# Tuning a minibinder against the transcriptional regulator TrmB

The surface this binder covers on TrmB, a sugar-specific transcriptional regulator from Halobacteria, is mostly helical, with a small nonpolar patch alongside many arginines and aspartates. The binder has 77 residues in three helices. All structures and binding outcomes here are computational estimates, and none has been measured.

Target sequence: MTDVDESPTSVATDWTDDRTTFQRVYDVLVGTTDSASAQQFAEWADCSETGARKALEQLVEMGIATRTETRPATYRRNPSYFRWKRIERLAADHDVSELRTRLEELLAEDNALQEEYGVPEPDAVVVGEDPSSDHDELHERWDDLSTWRTIRRDITLVQRAIQRAESRSDRRARA

Starting binder: GKSILEQVKEAYDILSKQAKDPDFRIDPKIAARLKQALRALPEDSEENKKVRKKAEELLDRYLDEAEEAEEERAREQ

Each variant is built on the running best, initially the starting binder, and compared with it. Swaps carry forward only when a variant takes over that role.

## 1. Lys35 to Tyr

Binder Lys35, in helix 2, rests against target Val30 and near the similarly charged Arg89. Tyrosine is predicted to be neutral here. It keeps the Val30 contact, and removing the possible repulsion apparently buys little.

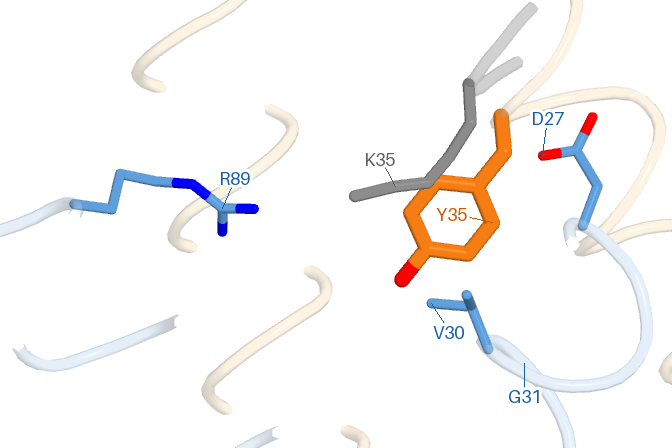
Lys35 to Tyr, with the old side chain gray, the new one orange, and target Asp27, Val30, Gly31 and Arg89 blue. Here and below, any dashes link polar atoms that lie close in one sampled model; a bond that most other predictions lack is treated as absent in the text.

## 2. Gln36 to Ile and Lys53 to Arg

Binder Gln36, in helix 2, touches target Arg19, while binder Lys53, in helix 3, touches target Asp93. With both swapped, the modelled interaction gets weaker. The variant cannot be placed reliably on the target, so contacts offer no explanation, and neither swap can be singled out.

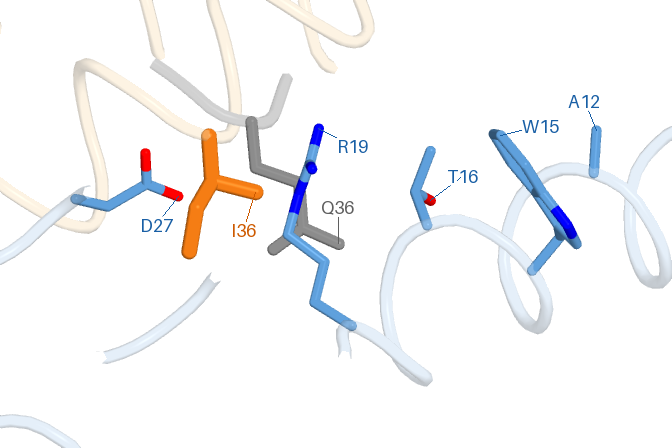
Gln36 to Ile, with target Trp15, Arg19 and Asp27.

## 3. Ile26 to Ala

Binder Ile26 sits in the loop before helix 2 and has no consistent target partner. Trimming it to alanine is predicted to be beneficial, making this the running best. Ala26 only grazes target Gly31 and Thr33, but the binder repositions, perhaps because a less bulky loop lets it settle better.

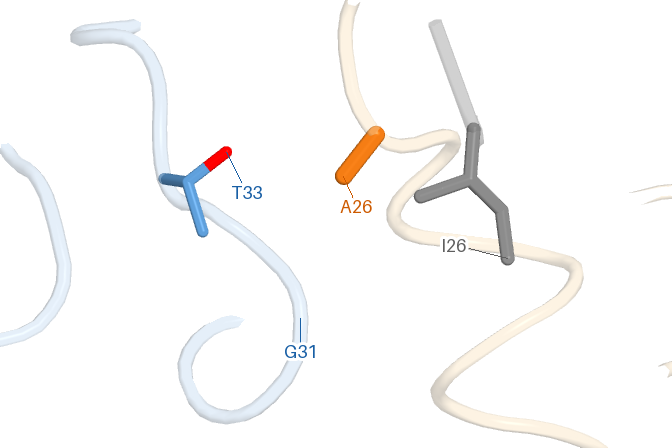
Ile26 to Ala near target Gly31 and Thr33, with the old binder overlaid on the new pose.

## 4. Gln36 to Met

Binder Gln36 now lies against target Trp15 and Arg19. Methionine is predicted to be severely damaging, and the swap is dropped. No dependable binding arrangement emerges, which leaves the cause unclear.

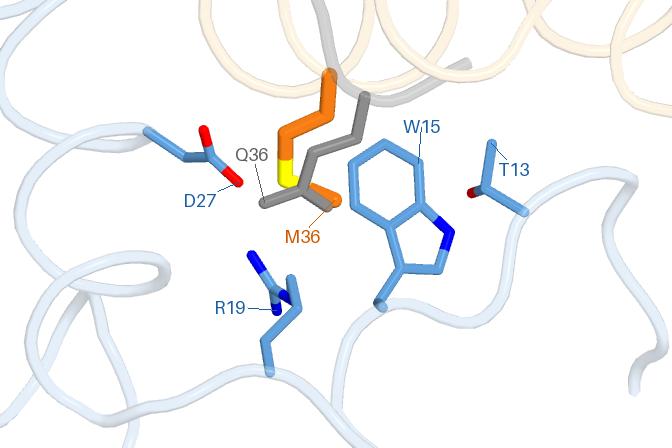
Gln36 to Met, overlaid on the earlier design's pose, with target Trp15, Arg19 and Asp27.

## 5. Ala31 to Val and Lys35 to Leu

In binder helix 2, Ala31 brushes target Gly31, and Lys35 still meets target Val30 near Arg89. The modelled interaction gets much stronger with these two swaps, and both enter the running best.

The binder shifts, setting Val31 against target Val30 and Gly31, and Leu35 against target Asp27 and Val30. Glycine has no side chain, so it plausibly leaves a hollow that valine fills better than alanine. This variant alone cannot divide the credit between the swaps.

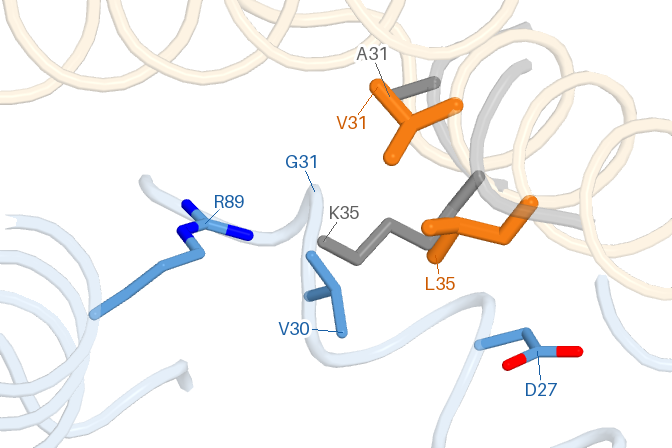
Ala31 to Val and Lys35 to Leu, with target Asp27, Val30, Gly31 and Arg89.

## 6. Ala32 to Lys

Binder Ala32, also in helix 2, nestles against target Asp27 and Val28. Lysine is predicted to be tolerated, without improving on the running best. It retains both contacts and hydrogen-bonds to the backbone of target Trp44. The cost of immobilizing a flexible side chain may cancel that bond's value.

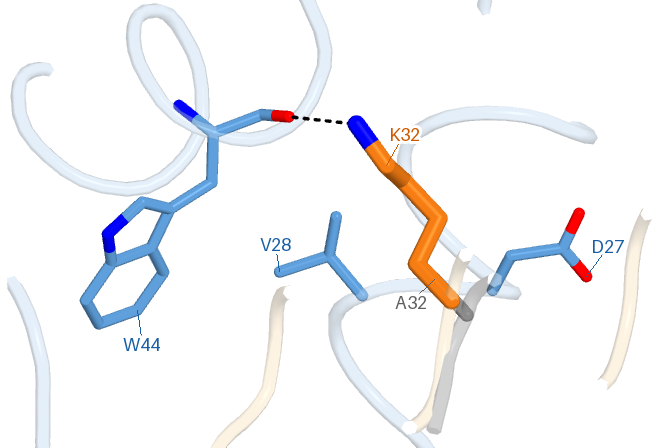
Ala32 to Lys, with target Asp27, Val28 and Trp44.

## 7. Glu67 to Tyr

From helix 3, binder Glu67 forms salt bridges with target Arg76 and Arg77 and touches Thr33 and Pro79. Replacing it with tyrosine is predicted to be highly deleterious. The binder moves, and the ring lies against target Pro79 and Arg83. Both salt bridges disappear, suggesting that aromatic contact is a poor substitute for a negative charge beside these arginines.

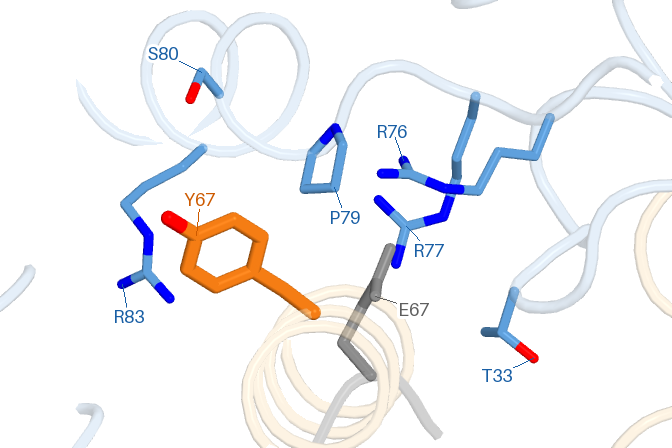
Glu67 to Tyr, with target Arg76, Arg77, Pro79 and Arg83.

## 8. Leu35 to Lys

Binder Leu35 contacts target Asp27 and Val30. Restoring the original lysine leaves the modelled interaction about the same, so leucine stays. Lys35 touches target Asp27 and approaches the positive Lys85, while binder Ala66 loses contact with target Thr33.

This variant keeps Val31 without Leu35, so it points to Val31 as the main source of the gain in variant 5.

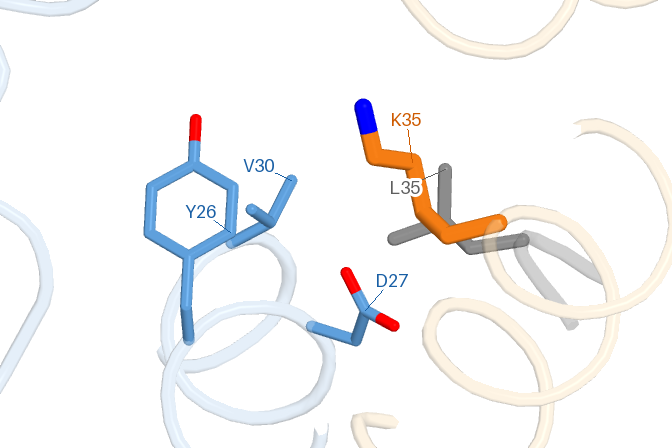
Leu35 to Lys, with target Tyr26, Asp27 and Val30.

## 9. Gln36 to Met

In the current running best, binder Gln36 touches target Arg19 but no longer Trp15. This time methionine is predicted to be neutral, and glutamine remains. Met36 reaches target Asp17 and Arg19. The contrast with variant 4 suggests that a swap's effect depends on its neighbours and on how the binder sits.

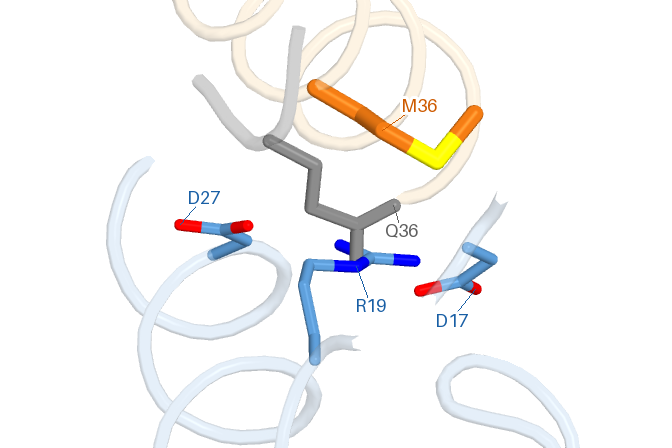
Gln36 to Met, with target Asp17, Arg19 and Asp27.

## 10. Glu65 to Lys

Binder Glu65, in helix 3, has no persistent target contact at this stage. Reversing its charge is predicted to be advantageous, and Lys65 joins the running best.

The lysine only skims target Ser146, and binder Arg61 comes near the like-charged target Arg86, so direct contacts explain little. One possibility is that a positive charge better suits this stretch of the target, which includes Asp143.

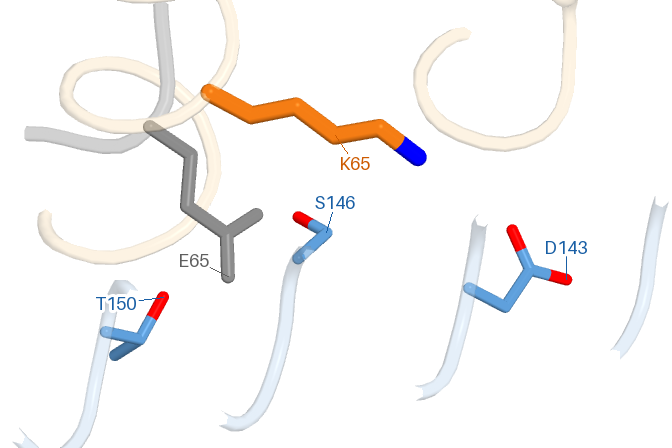
Glu65 to Lys, with target Asp143, Ser146 and Thr150.

## 11. Glu71 to Asp

Late in helix 3, binder Glu71 makes glancing contact with target Arg153. Shortening it to aspartate is predicted to make no real difference, and the running best stands. Asp71 has no regular partner, so the original contact probably contributes little.

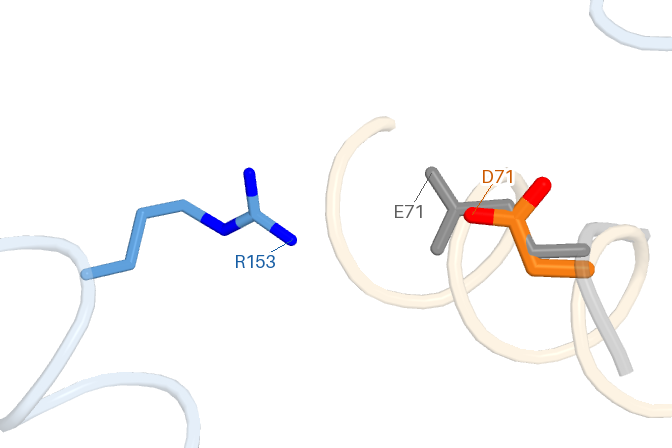
Glu71 to Asp, with target Arg153.

## 12. Ala32 to Val

Binder Ala32 still sits against target Asp27 and Val28. With valine there, the modelled interaction weakens. Both contacts survive and others appear, including a salt bridge from binder Lys65 to target Asp143, but binder Pro28 loses target Val28.

Since the longer lysine is tolerated, size alone is an unlikely cause. Valine branches right next to the backbone, where space may be tight.

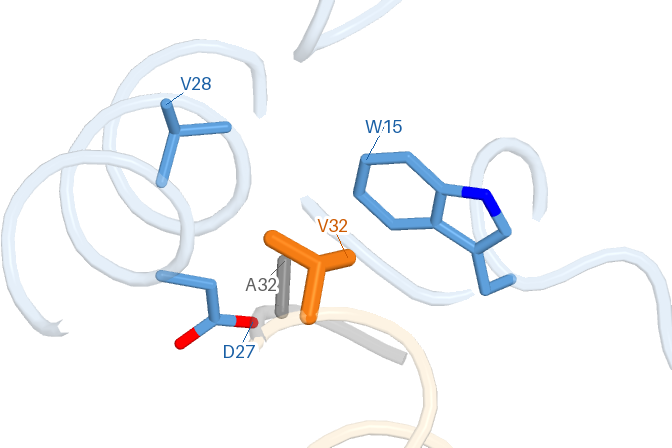
Ala32 to Val, with target Trp15, Asp27 and Val28.

## 13. Leu63 to Met

Binder Leu63, in helix 3, leans on target Arg77. Methionine is predicted to be tolerated, though it is not carried forward. It keeps Arg77 and adds target Gly31, while binder Ala66, Glu67 and Glu70 lose their contacts with target Thr33, Pro79 and Asp34, respectively. The gain and losses may roughly balance.

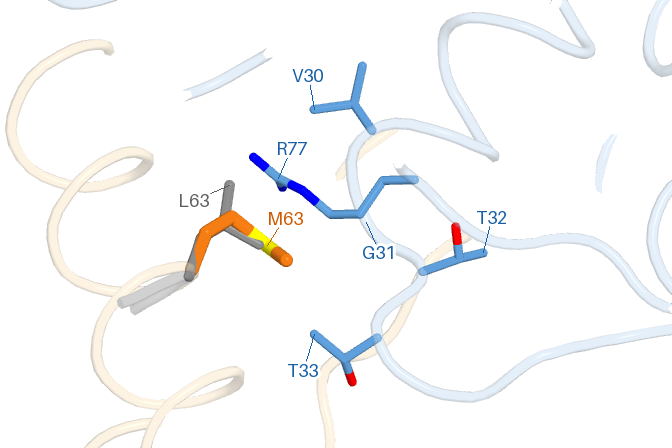
Leu63 to Met, with target Gly31, Thr33 and Arg77.

## 14. Leu63 to Phe

The same binder leucine, beside target Arg77, now becomes aromatic. The modelled interaction gets far weaker. Like methionine, Phe63 touches target Gly31 and Arg77, but here the binder is displaced: its Val31, Leu35 and Glu67 separate from target Val30, Asp27 and Thr33, respectively. A rigid ring probably cannot adapt to a space that accommodates leucine or flexible methionine.

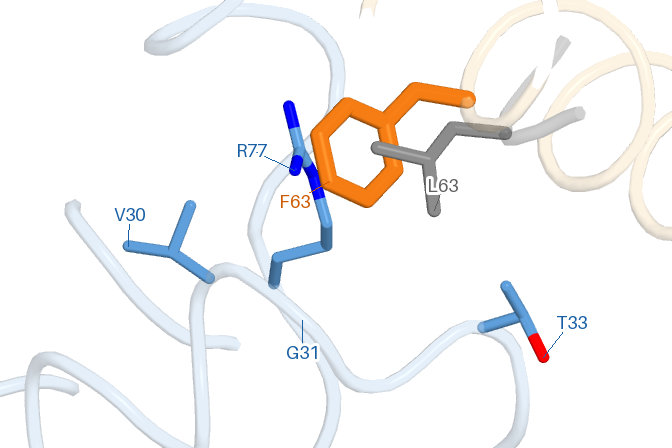
Leu63 to Phe, with target Val30, Gly31, Thr33 and Arg77.

## 15. Gln36 to Glu and Ala66 to Thr

Binder Gln36 now only brushes target Arg19, and binder Ala66, in helix 3, contacts target Thr33. Together the swaps are predicted to be deleterious, and neither is kept.

Glu36 lightly touches target Asp27, and Thr66 stays on target Thr33. Target Asp34 loses its salt bridge with binder Arg25 and its contact with binder Glu70, while binder Glu67 leaves target Pro79. Repulsion near Asp27 or crowding near Thr33 could be responsible, but the two effects cannot be separated.

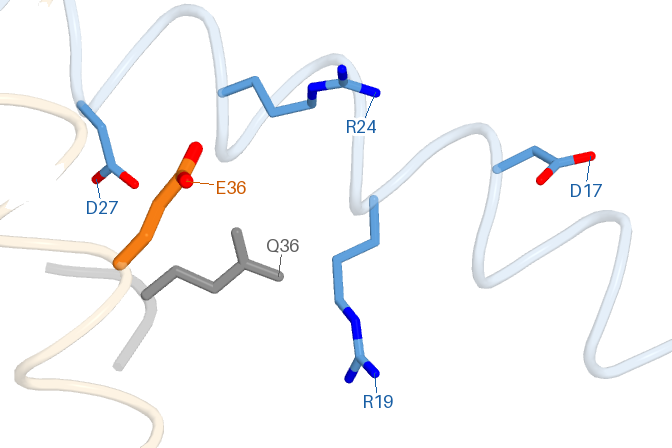
Gln36 to Glu, with target Asp17, Arg19, Arg24 and Asp27.

## The overall best and what TrmB asks of a binder

Variant 10 ranks highest and is predicted to bind far better than the starting design. It combines Ile26 to Ala, Ala31 to Val, Lys35 to Leu and Glu65 to Lys.

Final binder: GKSILEQVKEAYDILSKQAKDPDFRADPKIVARLLQALRALPEDSEENKKVRKKAEELLDRYLDKAEEAEEERAREQ

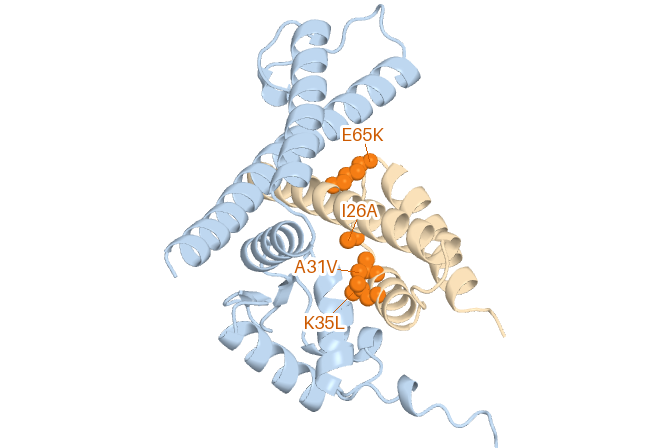
The final complex, with the target pale blue, the binder pale orange and side chains that differ from the start as orange spheres.

The predictions favor compact nonpolar side chains where binder helix 2 covers target Val28, Val30, Gly31 and Trp44. Binder Pro28, Val31 and Ala32 form this patch, with the clearest evidence of benefit for Val31. Salt bridges flank it, from binder Arg25 to target Asp34 and from binder Arg39 to target Asp27. Alanine is preferred over isoleucine at loop position 26, while position 35 is forgiving.

Along helix 3, the predictions favor acidic residues facing the target's arginines, notably binder Glu67 opposite Arg76 and Arg77. Binder Asp60, Asp64 and Glu68 pair with target Arg89, Arg86 and Arg153, although no swap tests them. Position 65 is an exception, faring better as lysine, and position 63 suits leucine or methionine.

The choices to avoid, according to the models, are valine at binder position 32, phenylalanine at 63 and trading the charge at 67 for a ring. Position 36 is safest left as glutamine, since no variant that changes it improves the predicted binding.